# An antibody Fv against a HicA family toxin

Our starting design was an antibody Fv, modelled against the strands, loops and one helix of a type II toxin-antitoxin system HicA family toxin from Nitrososphaerota. All structures and binding effects here, however plausible, were computed rather than measured.

The target: MSLYNHDWRKVIKILKKFGFDVTRQRGSHLILKKDGKIISVPRHSPIAMPTLRSILIQAGISENDFVKFL

The starting Fv: VH: QVQLQQPGTELVNPGASLKMSCKTSGYTFTEYDIHWVKQTPGQGLEWIGAIYPKAGDTSYSQKFKGKATLTTDTSSSTAYMQLSSLTSEDSAVYYCARLDNGYFDYWGQGTSVTVSS VL: QIVLTQSPSSLAVSVGEKVTLSCKSSQSLYFSALNRNELAWYQQKSGRSPKLLLHWASTRASGVPDRFTGSGSGTDFTLTISSVKAEDLAVYYCQQDLEEPLTFGGGTKLEIK

Numbering runs sequentially along each chain, and residues without a heavy-chain or light-chain label belong to the target.

The heavy chain gathered around the Q25 to H29 turn and reached H44. Light-chain CDR-L1 lay across W8, V22 to Q25 and L30, while light-chain E38 and E99 formed salt bridges with R43 and R9. This design was our first reference, the best so far against which a variant was judged.

## Heavy-chain Y32R and G102I

Heavy-chain Y32 rested against R26 and G27, and heavy-chain G102 grazed Q25 and G27. Once Y32R and G102I were made, the predicted interaction was undermined. The variant could not be placed reliably. Positive charge near R26 or bulk replacing the glycine could have been responsible.

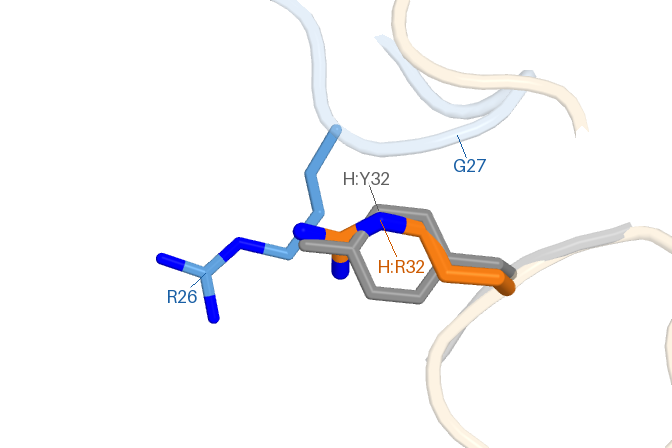
Heavy-chain Y32R laid onto the earlier pose near R26 and G27, with the old side chain gray, the new one orange and target residues blue. These views use one predicted model apiece and draw its polar contacts as dashes; the discussion ignores those that don't recur across predictions.

## Light-chain A33D

Light-chain A33, in CDR-L1, touched V22. Here's what A33D did: it raised predicted affinity. The aspartate kept that contact and formed a salt bridge with K16, the likely source of the gain, while nearby contacts shifted. This became the reference.

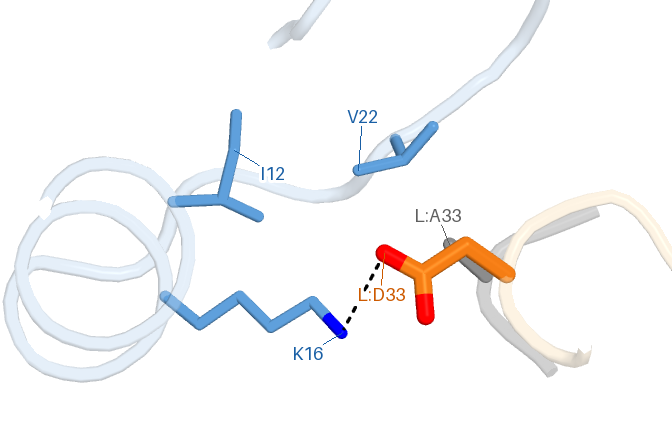
Light-chain A33D with I12, K16 and V22.

## Light-chain L34F, L98Y and E100S

Light-chain L34 lay against V22 and R24, the backbone of light-chain L98 hydrogen-bonded to R9, and light-chain E100 brushed H44 and S45. Set against the reference, the L34F, L98Y and E100S variant showed far inferior predicted binding. No dependable pose emerged. The new rings may have crowded the interface.

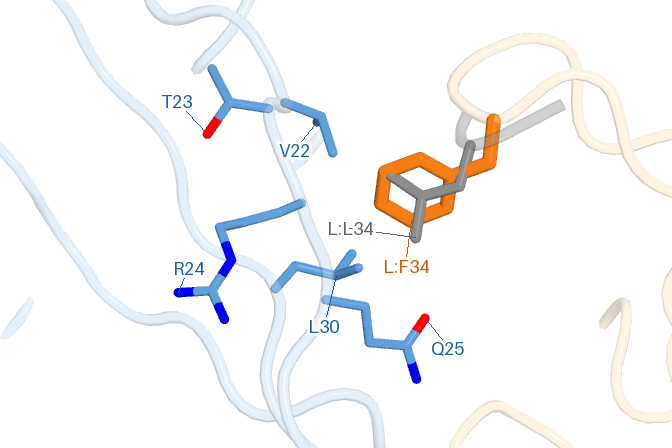
Light-chain L34F with V22 to Q25 and L30.

## Light-chain L34V and R36Q

Along from light-chain L34 and its contacts with V22 and R24, light-chain R36 hydrogen-bonded to Q25 while sitting near the similarly charged R43. With L34V and R36Q, computed binding came out much weaker, and the placement was uncertain. Any relief of repulsion was perhaps outweighed by shortening both side chains.

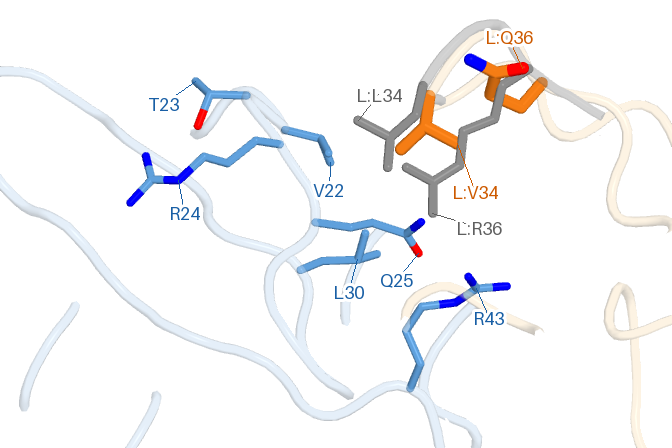
Light-chain L34V and R36Q with V22 to Q25, L30 and R43.

## Heavy-chain Y32F and D57E, light-chain L34F

Heavy-chain Y32 now touched G27, heavy-chain D57 skimmed H44, A48 and T51, and light-chain L34 covered V22 and R24. When Y32F, D57E and L34F were applied, binding was expected to weaken. There was no trustworthy pose to inspect, though the recurrence of light-chain L34F made it a suspect.

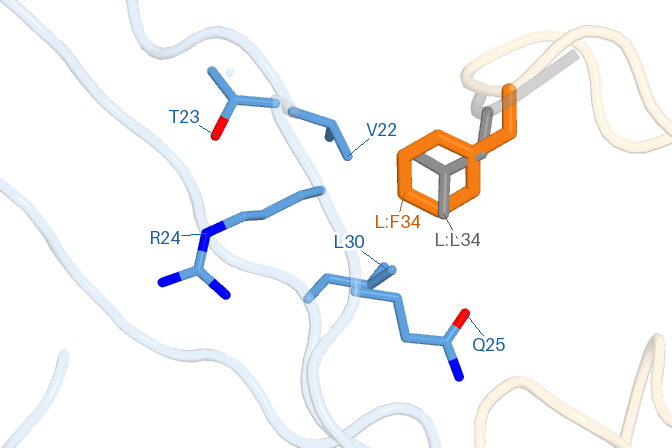
Light-chain L34F beside V22 to Q25 and L30.

## Heavy-chain D100G, light-chain F31Y and L34D

Heavy-chain D100 hydrogen-bonded to the G27 backbone. Light-chain F31 nestled among W8, L30 and R43, and light-chain L34 met V22 and R24. Carrying D100G, F31Y and L34D, the Fv was predicted to be a far weaker binder, with no settled pose. Polar groups on greasy surfaces may have hurt, as may the removal of a hydrogen-bonding side chain.

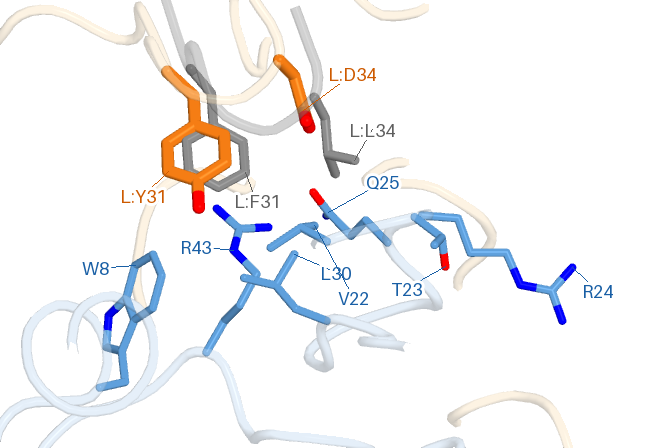
Light-chain F31Y and L34D with W8, V22 to Q25, L30 and R43.

## Heavy-chain D57E, light-chain L98E and E100Q

Heavy-chain D57 and light-chain E100 were only loosely engaged around H44, and light-chain L98 bonded to R9 through its backbone. Once D57E, L98E and E100Q were made, the modelled interaction was strengthened.

Heavy-chain E57 met H44 and hydrogen-bonded to T51, light-chain E98 added a salt bridge with R43, and light-chain Q100 settled against H44. Longer reach and better charge pairing plausibly helped, though no substitution could be credited alone. All three entered the reference.

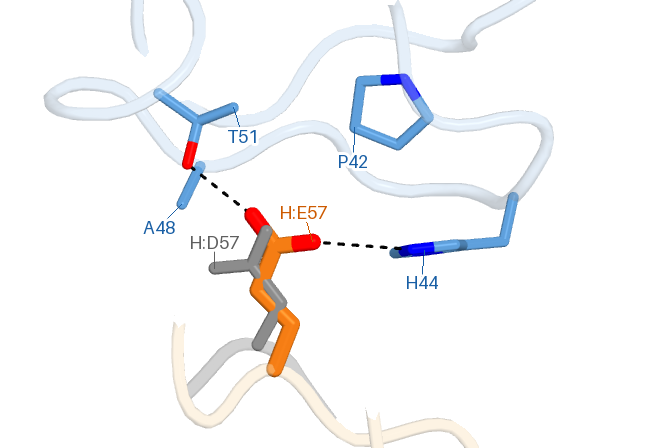
Heavy-chain D57E with P42, H44, A48 and T51.

## Heavy-chain Y52G, light-chain L34Y

Heavy-chain Y52 leaned on H29, and light-chain L34 spanned V22 to R24. Here's what Y52G and L34Y did: they sharply lowered predicted affinity. The pose was unresolved. Glycine presumably left H29 uncovered, while tyrosine may have fitted the strand poorly.

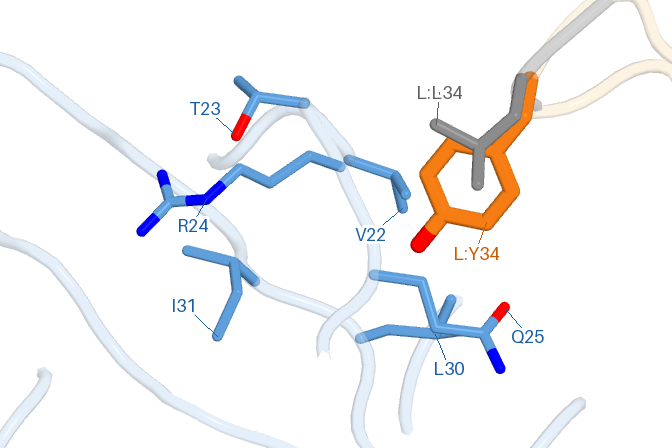
Light-chain L34Y laid onto the earlier pose, with V22 to Q25, L30 and I31.

## Heavy-chain Y52M and E57D, light-chain F31W

Heavy-chain Y52 touched H29, heavy-chain E57 engaged H44 and T51, and light-chain F31 met W8, L30 and R43. Against the reference, the Y52M, E57D and F31W variant was computed to bind less well.

The methionine traded H29 for P42 and H44, the aspartate kept only T51, and the tryptophan retained the same partners. New polar contacts appeared elsewhere, but the hold on S28 and T23 loosened, which may have mattered more.

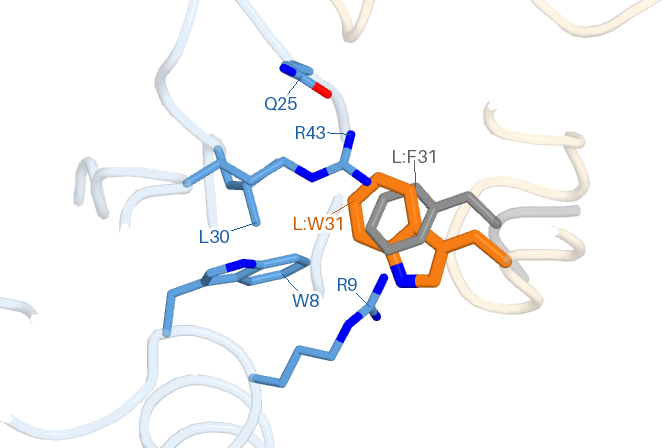
Light-chain F31W with W8, R9, Q25, L30 and R43.

## Heavy-chain G102L

Heavy-chain G102, in CDR-H3, lay just within reach of Q25 and G27. With G102L, predicted binding came out far weaker. The leucine reached R43, but heavy-chain hydrogen bonds to the Q25 and S28 backbones disappeared. Together with the earlier isoleucine, this suggested little room for bulk here.

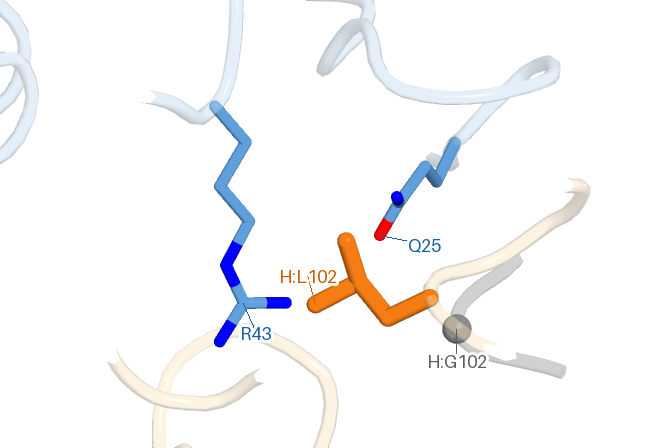
Heavy-chain G102L with Q25 and R43.

## Heavy-chain D100E and N101E, light-chain E99D

Heavy-chain D100 bonded to the G27 backbone, heavy-chain N101 held Q25 and G27, and light-chain E99 by now hardly reached R9. When D100E, N101E and E99D were applied, binding was expected to stay about the same.

Light-chain D99 formed a salt bridge with R9. Heavy-chain E101 kept Q25, while the backbone-to-backbone bond with G27 passed to heavy-chain E100. Gains and losses may have cancelled, and the reference stood.

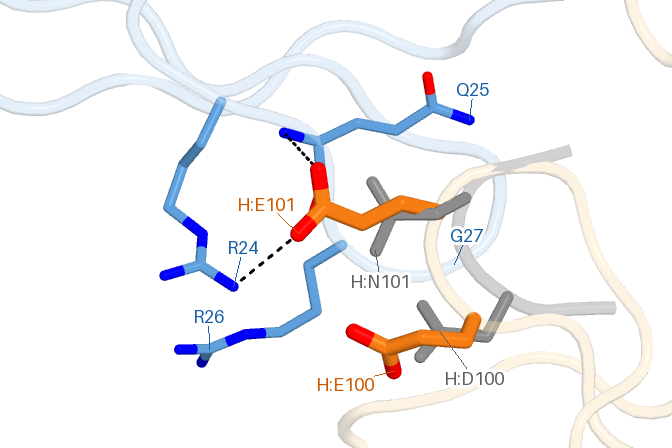
Heavy-chain N101E and D100E with R24 to G27.

## Heavy-chain D100E, light-chain D97N and E99D

Again heavy-chain D100 held the G27 backbone, while light-chain D97 and E99 only grazed R43 and R9, respectively. Carrying D100E, D97N and E99D, the Fv was predicted to bind much like the reference, which stayed in place.

Light-chain D99 engaged W8 and R9 but approached the negative D7. The other new side chains made only glancing contact, and lost hydrogen bonds to G27 perhaps offset the gain.

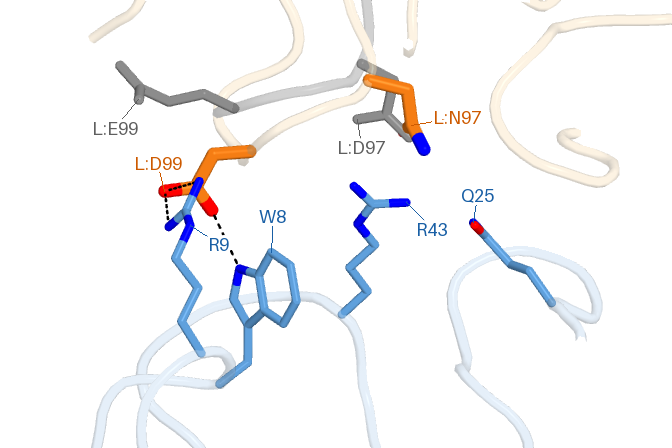
Light-chain E99D and D97N with W8, R9, Q25 and R43.

## Heavy-chain N101E, light-chain D97N and E99D

Heavy-chain N101 held Q25 and G27, while light-chain D97 and E99 had little purchase on R43 and R9. Once N101E, D97N and E99D were made, the predicted interaction was strengthened.

Heavy-chain E101 kept Q25, light-chain N97 hydrogen-bonded to it too, and light-chain D99 bonded to W8 and paired with R9. Bonds to G27 were lost. Each substitution had appeared in a neutral variant, so the benefit seemed to depend on the combination. This became the reference.

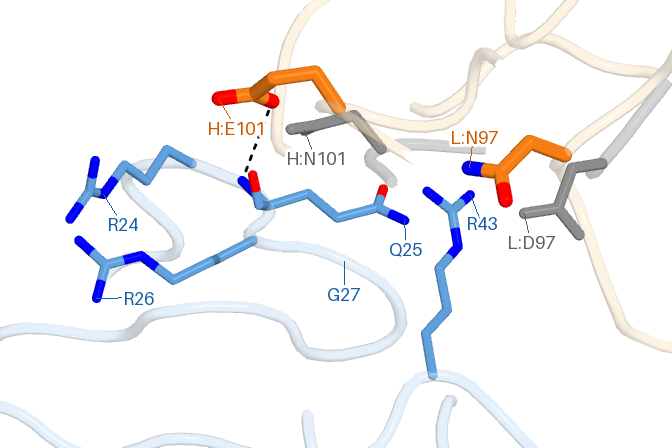
Heavy-chain N101E and light-chain D97N with R24 to G27 and R43.

## Heavy-chain D100E

Heavy-chain D100 now had no stable partner on the target. Here's what D100E did: it left predicted affinity essentially unchanged. Its backbone bonded to that of G27, and heavy-chain L99 regained S28, apparently too little to matter. We kept the reference.

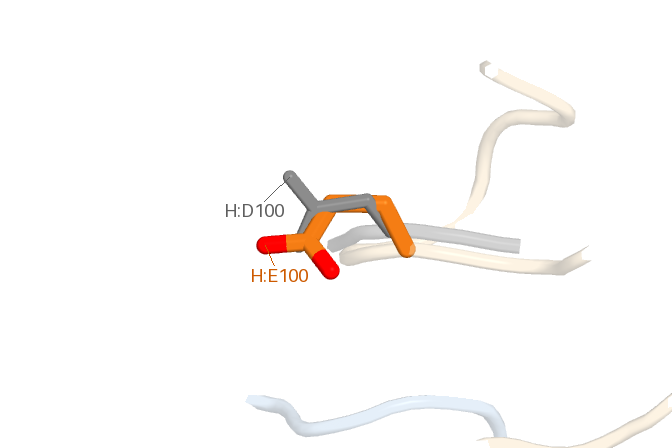
Heavy-chain D100E, with no target residue close enough to be drawn.

## Light-chain F31R

Light-chain F31 still sat among W8, L30 and R43. Set against the reference, the F31R variant had far inferior computed binding and no credible pose. Arginine likely suited neither the hydrophobic patch nor the positive charge of R43.

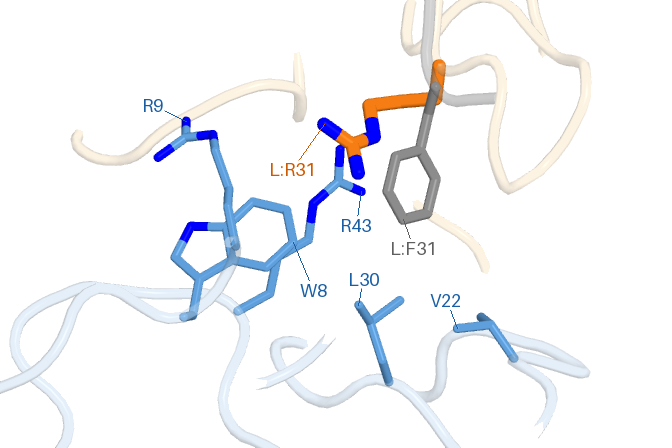
Light-chain F31R with W8, R9, V22, L30 and R43.

## Heavy-chain D33G, light-chain Q100E

Heavy-chain D33 touched G27 and hydrogen-bonded to the side chain and backbone of S28, while light-chain Q100 rested on H44. With D33G and Q100E, modelled binding came out much weaker, without a reliable pose. Losing the S28 bonds seemed the likelier cause, since earlier references had tolerated light-chain E100.

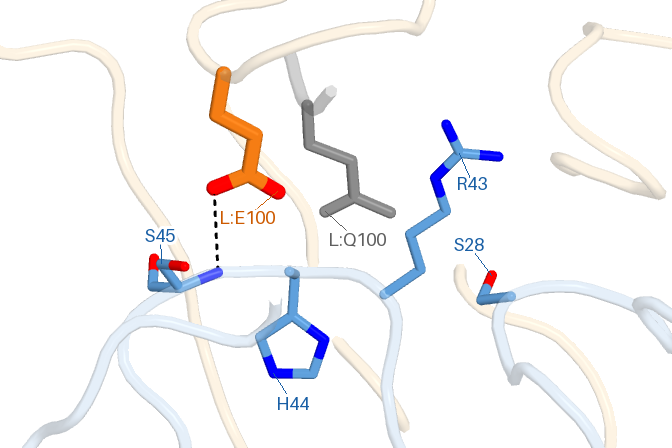
Light-chain Q100E with S28, R43, H44 and S45.

## Heavy-chain D33E and D100E

Heavy-chain D33 gripped G27 and S28, and heavy-chain D100 lacked a steady partner. When D33E and D100E were applied, binding was expected to strengthen.

Heavy-chain E33 kept the same contacts, heavy-chain E100 made its backbone bond to G27, and some hydrogen bonds to Q25 were lost. Since D100E alone had been neutral, D33E appeared to make the difference in this setting, although the contacts did not explain why. Both were carried forward.

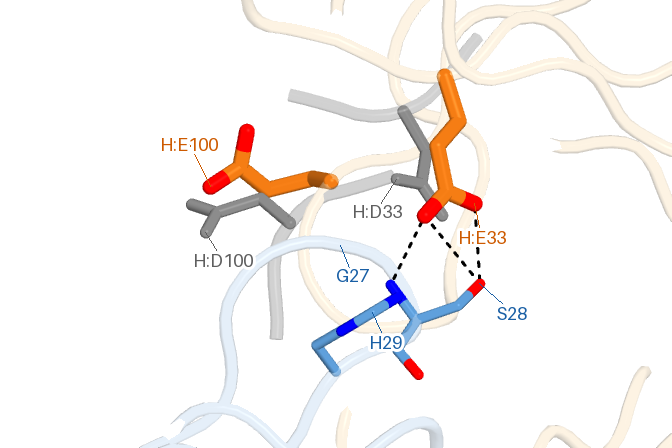
Heavy-chain D33E and D100E with G27, S28 and H29.

## What this target wants from a binder

That variant was the best overall, with a confidently modelled interface and far better predicted binding than the start. It carried heavy-chain D33E, D57E, D100E and N101E, and light-chain A33D, D97N, L98E, E99D and E100Q.

The final Fv: VH: QVQLQQPGTELVNPGASLKMSCKTSGYTFTEYEIHWVKQTPGQGLEWIGAIYPKAGETSYSQKFKGKATLTTDTSSSTAYMQLSSLTSEDSAVYYCARLEEGYFDYWGQGTSVTVSS VL: QIVLTQSPSSLAVSVGEKVTLSCKSSQSLYFSDLNRNELAWYQQKSGRSPKLLLHWASTRASGVPDRFTGSGSGTDFTLTISSVKAEDLAVYYCQQNEDQPLTFGGGTKLEIK

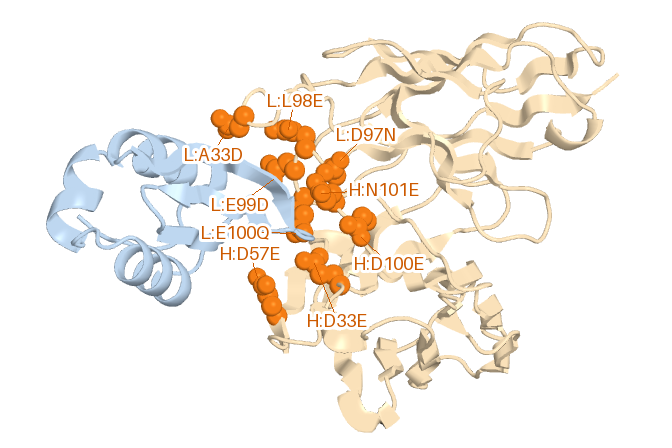
The whole final complex, with the target pale blue, the binder pale orange and side chains that differ from the start as orange spheres.

The predictions favored acidic side chains facing the target's positive ones: light-chain D33 at K16, light-chain E38 and E98 at R43, light-chain E98 and D99 at R9, and heavy-chain E31 at R26. They also favored polar side chains with reach: heavy-chain E33 at S28, heavy-chain E57 at H29 and H44, and light-chain Q100 against H44.

The hydrophobic contacts were best left to light-chain F31, against W8 and L30, and light-chain L34, along V22 to R24. Every variant replacing either fared worse, although that leucine was never changed alone.

The clearest things to avoid were positive charge at light-chain position 31 and bulk at heavy-chain position 102. Glycine at heavy-chain positions 33 or 52 also looked risky, though each was tried only alongside another substitution.